The target is an NlpC/P60 domain-containing protein from Candidatus Cloacimonadota.

Target sequence: MYVKNRLFLTVLLIFNIGCTSARFTSRHSNALTLSENETTLRKKIVLEALKYRGVKYVYGGTTPAGFDCSGFVQYIYKKFGIMLPRTVKDMEKKGLWVSRNKLIAGDIIIFHHPRHVGIYASKGKFIHASSRRGVVLDKLDTSYYKKRFIGGKNIISSLSF

Starting minibinder: DEDEDEEDEEFIEGLAGRYDPERYRRRRRRARREYRRNFGDGAFAELRRSFRRPYPDPEELRRRFYDYLRDFDELFADE

Modelled complex:
């Protein structure tokens, strides 16, 4: 039994509302409703991720007892019913690539050298499990992250609603 | 929740000289409102309690919650 069935019901309601089947509602209304529901989901993902600020880094960690970078992202997305693969390399194969200036809340952020992953929040900032600091909010616009940034992954817009 | 606000005020006093009390209260109100809107009544109280549970050290708890509210505000202050 799902304790958090709200997300699945929200997704179904969003689709049903957007569909309003055979009622011929305005396309503007449907498109706005779907966009608002996606925007709400994206904000919830960021809020959920921020709850774990300060959780320590643990290599191979996938729970609040300790996270590694991909384990953190996987855990957060799983709370919303979105199953991501375990590794950064495999996460890069999911969703659509997003350039730096097109990032929106909830997009996954991919770095290389070494491979690393986080969740984009807003205002050029992302949440991730840092190997030195645990779960923290960081700025993309720093020398270290600019050199290593590969792209974003838009997982959420690629979902069927 | 007024009881949680009073407890927070004692908590903030323990950070003497390191914060602006009015800014802290404003950030707390904003975070409470956003959590209630997105996760329902009591969501912020639950969040606040989660910061207490693994930490027997009051100074660490103060630092973590203060940092959380600062980060929240930096993300959502204009919204």
């Amino acid at each position: 039994m799902y304790v958090k069935n709200r997300l699945f019901l929200t997704v179904l309601l969003i689709f049903n509302i957007g569909c309003t089947s055979a009622r011929f509602t305005s396309r503007h209304s449907n498109a706005l409703t779907l966009s608002e529901n996606e925007t709400t989901l994206r904000k919830k993902i960021v809020l959920e991720a921020l709850k774990y600020r300060g959780v320590k880094y643990v290599y191979g960690g996938t729970t609040p007892a300790g996270f590694d970078c991909s384990g953190f992202v996987q855990y957060i997305y799983k709370k919303f019913g979105i199953m991501l693969p375990r590794t950064v390399k495999d996460m890069e194969k999911k969703g659509l690539w997003v350039s730096r200036n097109k990032l929106i809340a909830g997009d996954i952020i991919i770095f290389h050298h070494p491979r690393h992953v986080g969740i984009y929040a807003s205002k050029g900032k992302f949440i991730h499990a840092s190997s030195r600091r645990g779960v923290v909010l960081d700025k993309l616009d720093t020398s270290y992250y600019k050199k290593r940034f590969i792209g974003g992954k838009n997982i959420i817009s690629s979902l069927s609603f | 929740d007024e009881d949680e606000d009073e407890e927070d005020e004692e908590f903030i006093e323990g950070l003497a000289g390191r914060y602006d009390p009015e800014r802290y209260r404003r950030r707390r109100r904003r975070a409470r409102r956003e959590y209630r809107r997105n996760f329902g009544d009591g969501a912020f109280a639950e969040l606040r309690r989660s910061f207490r549970r693994p930490y027997p050290d009051p100074e660490e708890l103060r630092r973590r919650f203060y940092d959380y509210l600062r980060d929240f505000d930096e993300l959502f202050a204009d919204e």

All structures and effects on binding here are computed predictions, not measurements.

## Candidate 1: F39Y, Y55G

Binder F39, in helix 2, rests on target K44 and L47, while loop residue Y55 grazes target G54. Set against the starting design, the variant is predicted to be an equivalent binder. Y39 keeps the same partners and G55 has none, so the added hydroxyl and the lost ring both seem tolerated here.

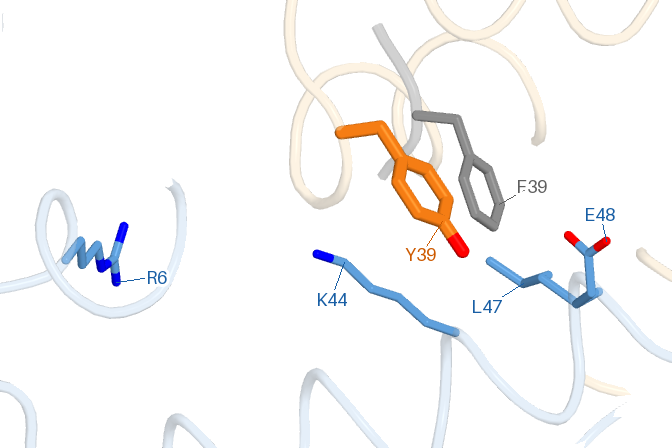
F39Y, with the old side chain gray, the new one orange and target K44, L47 and E48 blue. In every panel, a dashed line is a polar contact in that particular model; the discussion ignores those that don't recur across predictions.

## Candidate 2: N38F

In helix 2, binder N38 lies against target K44 and L47. Introducing N38F leaves predicted affinity about unchanged. F38 settles on target K43, which loses its salt bridge to binder E34, possibly an even trade.

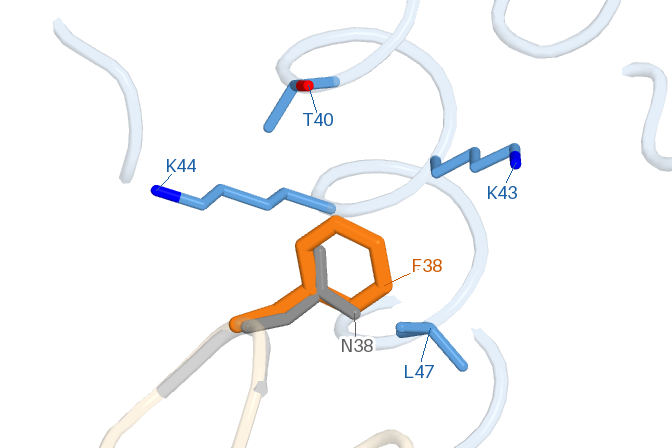
N38F among target T40, K43, K44 and L47.

## Candidate 3: E34F

Binder E34, in helix 2, forms a salt bridge with target K43. The computed call on E34F is strongly favorable, and this becomes the current lead. F34 lies against K43, probably using the lysine's hydrocarbon stem. New contacts elsewhere may also help: binder N38 and S50 hydrogen-bond to target K43 and K51 respectively, and binder F39 reaches target T40.

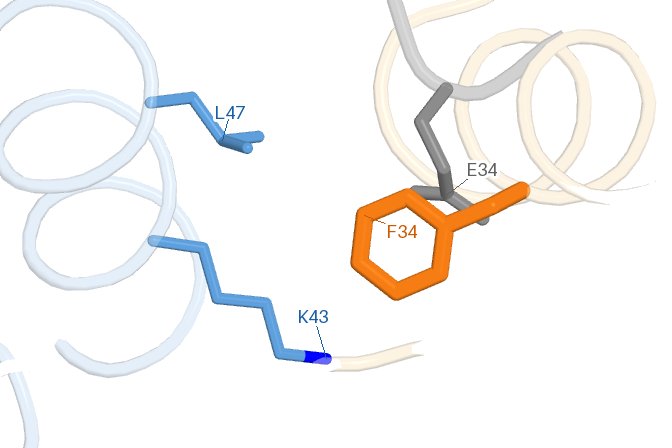
E34F beside target K43 and L47.

## Candidate 4: Y35F, N38H, Y55S, E74D

Binder Y35 touches target L47, N38 hydrogen-bonds to target K43, and Y55 now bonds to the target K51 backbone. In helix 4, E74 pairs with target K125 and makes a backbone hydrogen bond to target K123. Against the current lead, the variant is modelled as equivalent and is not kept. Several polar contacts fade, perhaps offset by new ones, including a salt bridge from binder E79 to target K43.

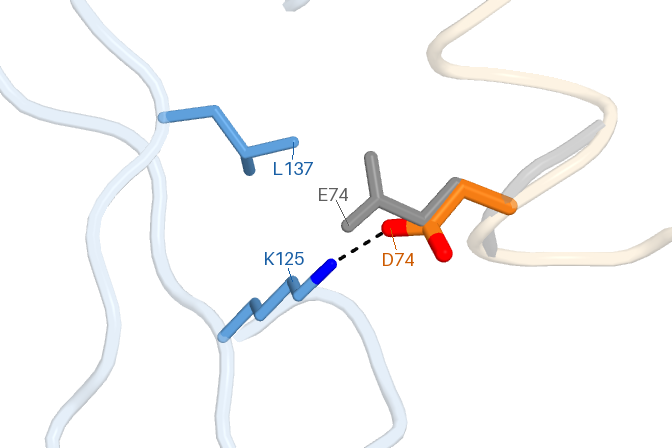
E74D near target K125 and L137.

## Candidate 5: L15F, N38E, Y68F, A77G

Binder N38 bonds to target K43, and Y68 in helix 4 covers target L47, L50 and K51. Binder L15 and A77 make no lasting contact. These mutations increase predicted affinity, and all are carried forward. E38 forms a salt bridge with K43, F68 keeps the same partners, and F15 and G77 stay off the target. The charge pair is a plausible cause, though no mutation is isolated.

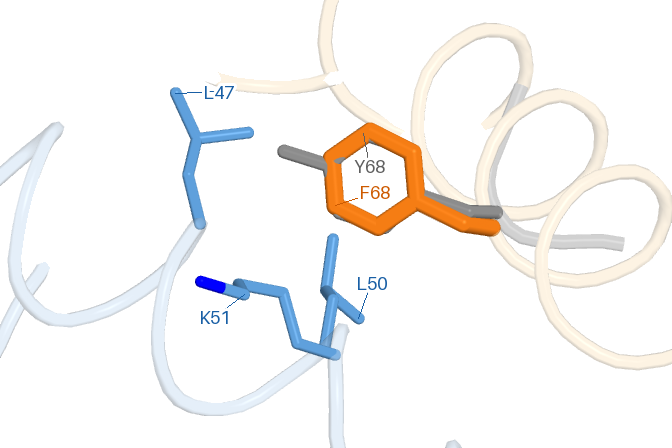
Y68F against target L47, L50 and K51.

## Candidate 6: F34E, F68Y

Binder F34 now only brushes target K43 and L47, while F68 sits on target L47, L50 and K51. The computed call on reverting both is strongly unfavorable. E34 does not recover its salt bridge, whereas Y68 keeps its packing and bonds to the target L47 backbone. Binder D78 loses its pairing with target K123, but the contacts hardly explain so large a drop.

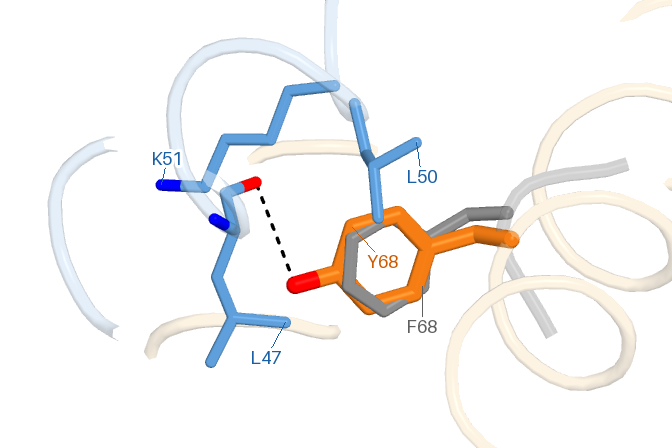
F68Y with target L47, L50 and K51.

## Candidate 7: F39L, Y55G

Binder F39 spans target T40, K44 and L47, and Y55 bonds to the target K51 backbone. The variant is predicted to bind more weakly than the current lead. L39 reaches only K44, G55 touches nothing, and binder S50 and R64 lose hydrogen bonds. Since Y55 was replaced earlier without net cost, the smaller side chain at 39 is the likelier cause.

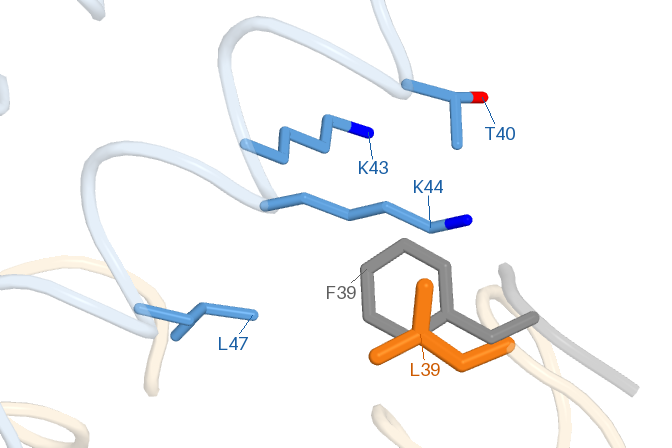
F39L among target T40, K43, K44 and L47.

## Candidate 8: D41P, F51M

Binder D41 is a loop residue without steady contact, and F51 in helix 3 leans on target K51. Introducing both mutations leaves expected affinity about the same, and neither is kept. P41 stays off the target and M51 still meets the lysine, suggesting that this contact needs no ring.

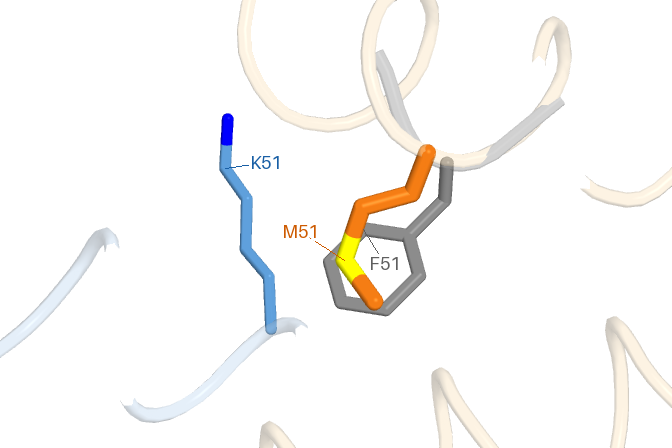
F51M beside target K51.

## Candidate 9: F39Y, S50D, F51Y, Y55S

Binder F39 covers target T40, K44 and L47, while binder S50, F51 and Y55 all engage target K51. The predicted effect is strongly unfavorable. Y39 retains only K44, D50 and Y51 merely skim K51, S55 lets go, and binder E38 loses its salt bridge. Loosening the whole group around K51 may be the problem, despite the complementary charge of D50.

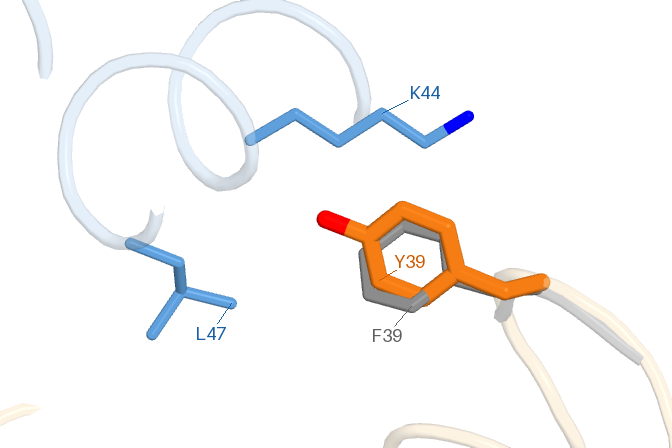
F39Y near target K44 and L47, with the old binder laid onto the new pose.

## Candidate 10: R64T, L75E

In helix 4, binder R64 bonds to the target R53 backbone, and L75 nestles among target L50, A121, S122, K125 and L137. The variant is modelled as a far weaker binder than the current lead. It cannot be placed reliably, so its contacts are unknown. Burying a carboxylate in the largely nonpolar site of L75 is probably costly, although R64T may contribute.

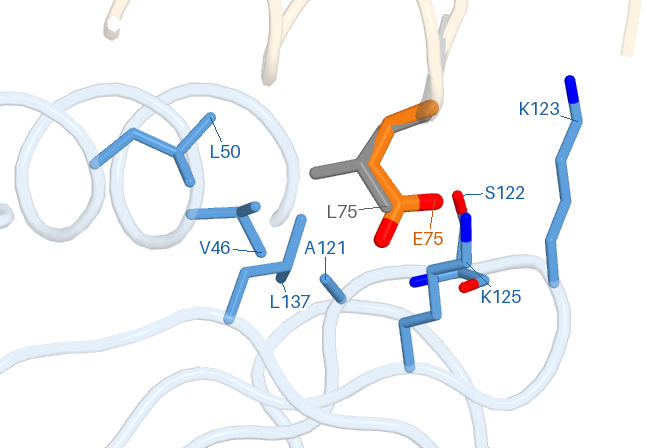
L75E among target L50, A121, S122, K125 and L137, with the variant laid onto the earlier design's pose.

## Candidate 11: R70E

Binder R70, in helix 4, sits near the like charge of target R53. Introducing R70E leaves predicted affinity essentially unchanged, and the lead stands. E70 finds no steady partner, so this position appears peripheral.

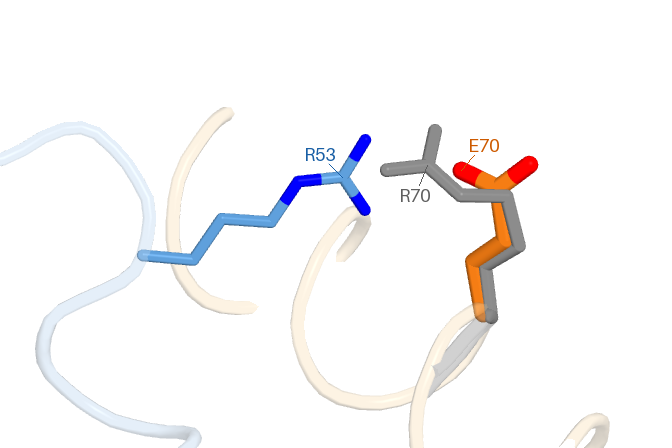
R70E near target R53.

## Candidate 12: R64K, E74A, L75Y, D78G

Binder R64 bonds to the target R53 backbone, and L75 fills the site by target L50 and L137. Binder E74 and D78 pair with target K125 and K123 respectively. The computed call is strongly unfavorable. K64 keeps its bond, but those salt bridges vanish and Y75 touches only target A121 and S122. A poorly fitting ring, lost charge pairing or both could be responsible.

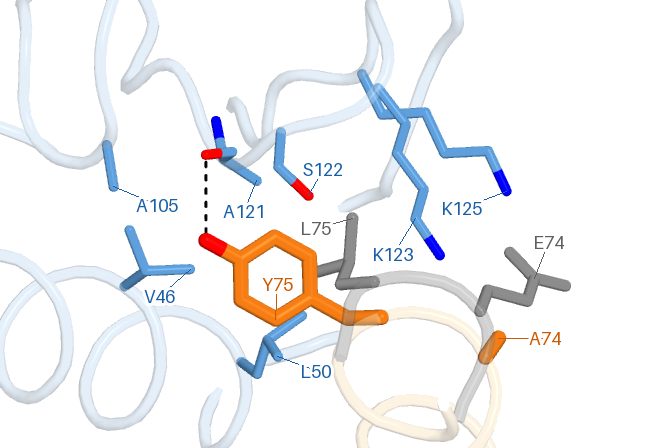
L75Y and E74A with target L50, A121, S122, K123 and K125.

## Candidate 13: E38Y, F72K, D78Q, E79W

Binder E38 and D78 pair with target K43 and K123, F72 in helix 4 touches target L47, and terminal E79 grazes K43. Compared with the current lead, the variant is predicted to be weaker. Y38 and K72 keep their neighbors, but Q78 and W79 have none. Losing salt bridges and setting a charge beside a leucine are both plausible costs.

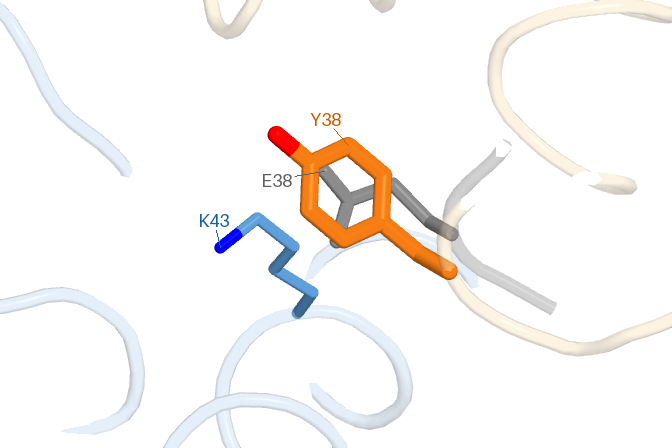
E38Y beside target K43.

## Candidate 14: F51M, P54L

In helix 3, binder F51 rests on target K51, and P54 has no stable contact. Introducing the pair increases predicted affinity, giving a new lead. M51 keeps its contact, while L54 reaches target K51, Y52 and P64. F51M was neutral alongside D41P, so the leucine's added nonpolar packing probably supplies the gain.

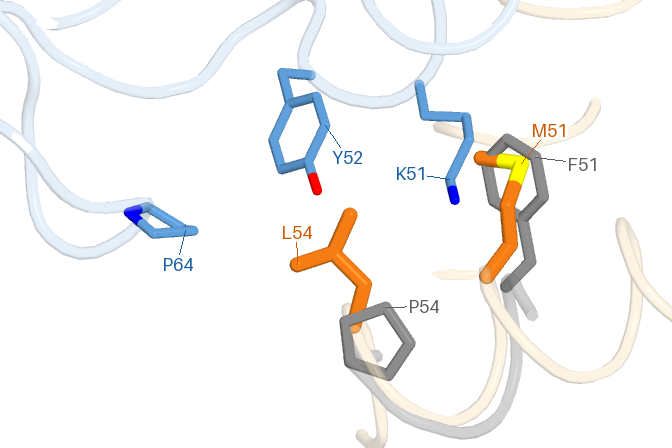
P54L and F51M with target K51, Y52 and P64.

## Candidate 15: L54W, D71Q

Binder L54 touches target K51, Y52 and P64. In helix 4, D71 lies against target L50, R53 and L137 and forms a salt bridge with R53. The modelled effect is strongly unfavorable. W54 loses K51, and Q71 keeps its packing without the salt bridge, although binder D67 now pairs with R53. Excess bulk at 54 or lost charge at 71 may explain the drop.

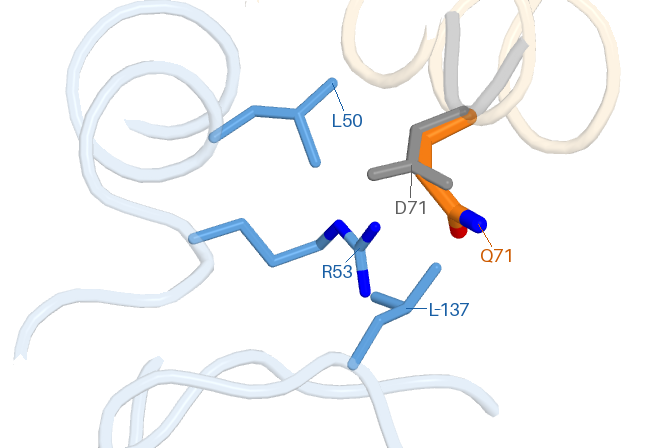
D71Q by target L50, R53 and L137, with the old binder laid onto the new pose.

## Candidate 16: S50R, Y55R, D71L, L75M

Binder S50 and Y55 hydrogen-bond to target K51, D71 pairs with target R53, and L75 occupies its nonpolar site. The variant is expected to bind far more weakly than the current lead. R55 bonds to the target backbone, but R50 brings positive charge near K51, L71 cannot form a salt bridge, and M75 retains only target L50 and L137. Repulsion and poorer packing likely combine.

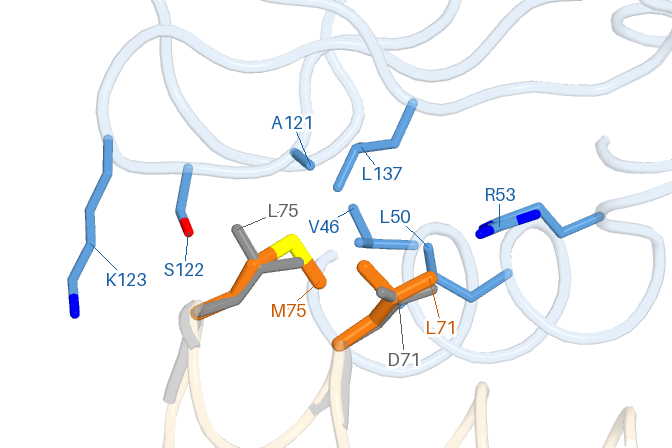
L75M and D71L among target L50, R53, A121 and L137, with the old binder laid onto the new pose.

## Candidate 17: F68Y

Binder F68 covers target L47, L50 and K51. Introducing F68Y alone leaves computed affinity about unchanged, and F68 stays. Y68 has the same partners, though binder L54 slips off target P64. The hydroxyl seems unimportant, which points to F34E as the main cost in candidate 6.

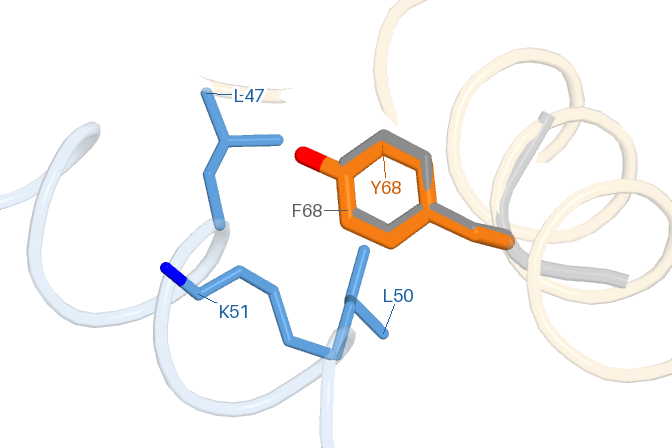
F68Y against target L47, L50 and K51.

## Candidate 18: M51F, Y55G, F68Y, E74D

Binder M51, Y55 and F68 all contact target K51, and E74 both lies against and pairs with target K125. The computed call is unfavorable. F51 and Y68 keep their partners, G55 loses the backbone bond, and D74 keeps the salt bridge without the packing. Binder L47 also leaves target K51, and L54 leaves target P64. Each position has tolerated change before, so small losses may be accumulating.

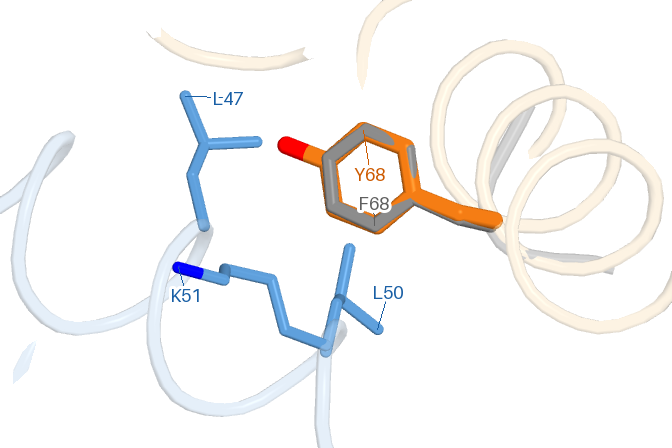
F68Y beside target L47, L50 and K51.

## Final design and what the target wants

The best design is candidate 14, predicted to bind far better than the start. It carries L15F, E34F, N38E, F51M, P54L, Y68F and A77G.

Final sequence: DEDEDEEDEEFIEGFAGRYDPERYRRRRRRARRFYRREFGDGAFAELRRSMRRLYPDPEELRRRFYDFLRDFDELFGDE

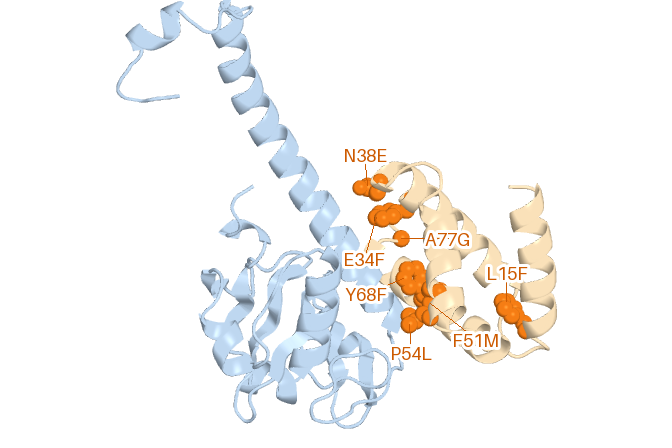
The final complex, with the target pale blue, the binder pale orange and side chains that differ from the start as orange spheres.

The predictions favor a nonpolar core with acidic residues around it. Aromatic side chains at binder positions 35, 39, 68, 72 and 76 cover target L47, with either F or Y serving at 68. Leucine appears to suit position 75, between target L50, A121 and L137, and position 54, against target K51, Y52 and P64. Phenylalanine at 34 gives the clearest single gain, even though it makes little direct contact in later models.

Around this core, the models favor binder E38, D71, E74 and D78 facing target K43, R53, K125 and K123 respectively. Target K51 is held by hydrogen bonds from binder S50 and Y55 and by M or F at binder position 51. An acid need not help merely by being near a positive charge, as R70E shows.

The predictions argue against returning to glutamate at 34, shrinking 39, enlarging 54, replacing L75, removing several salt-bridging acids, or adding positive charge at 50 or 72. These warnings come from combined mutations, so each individual cost remains an inference.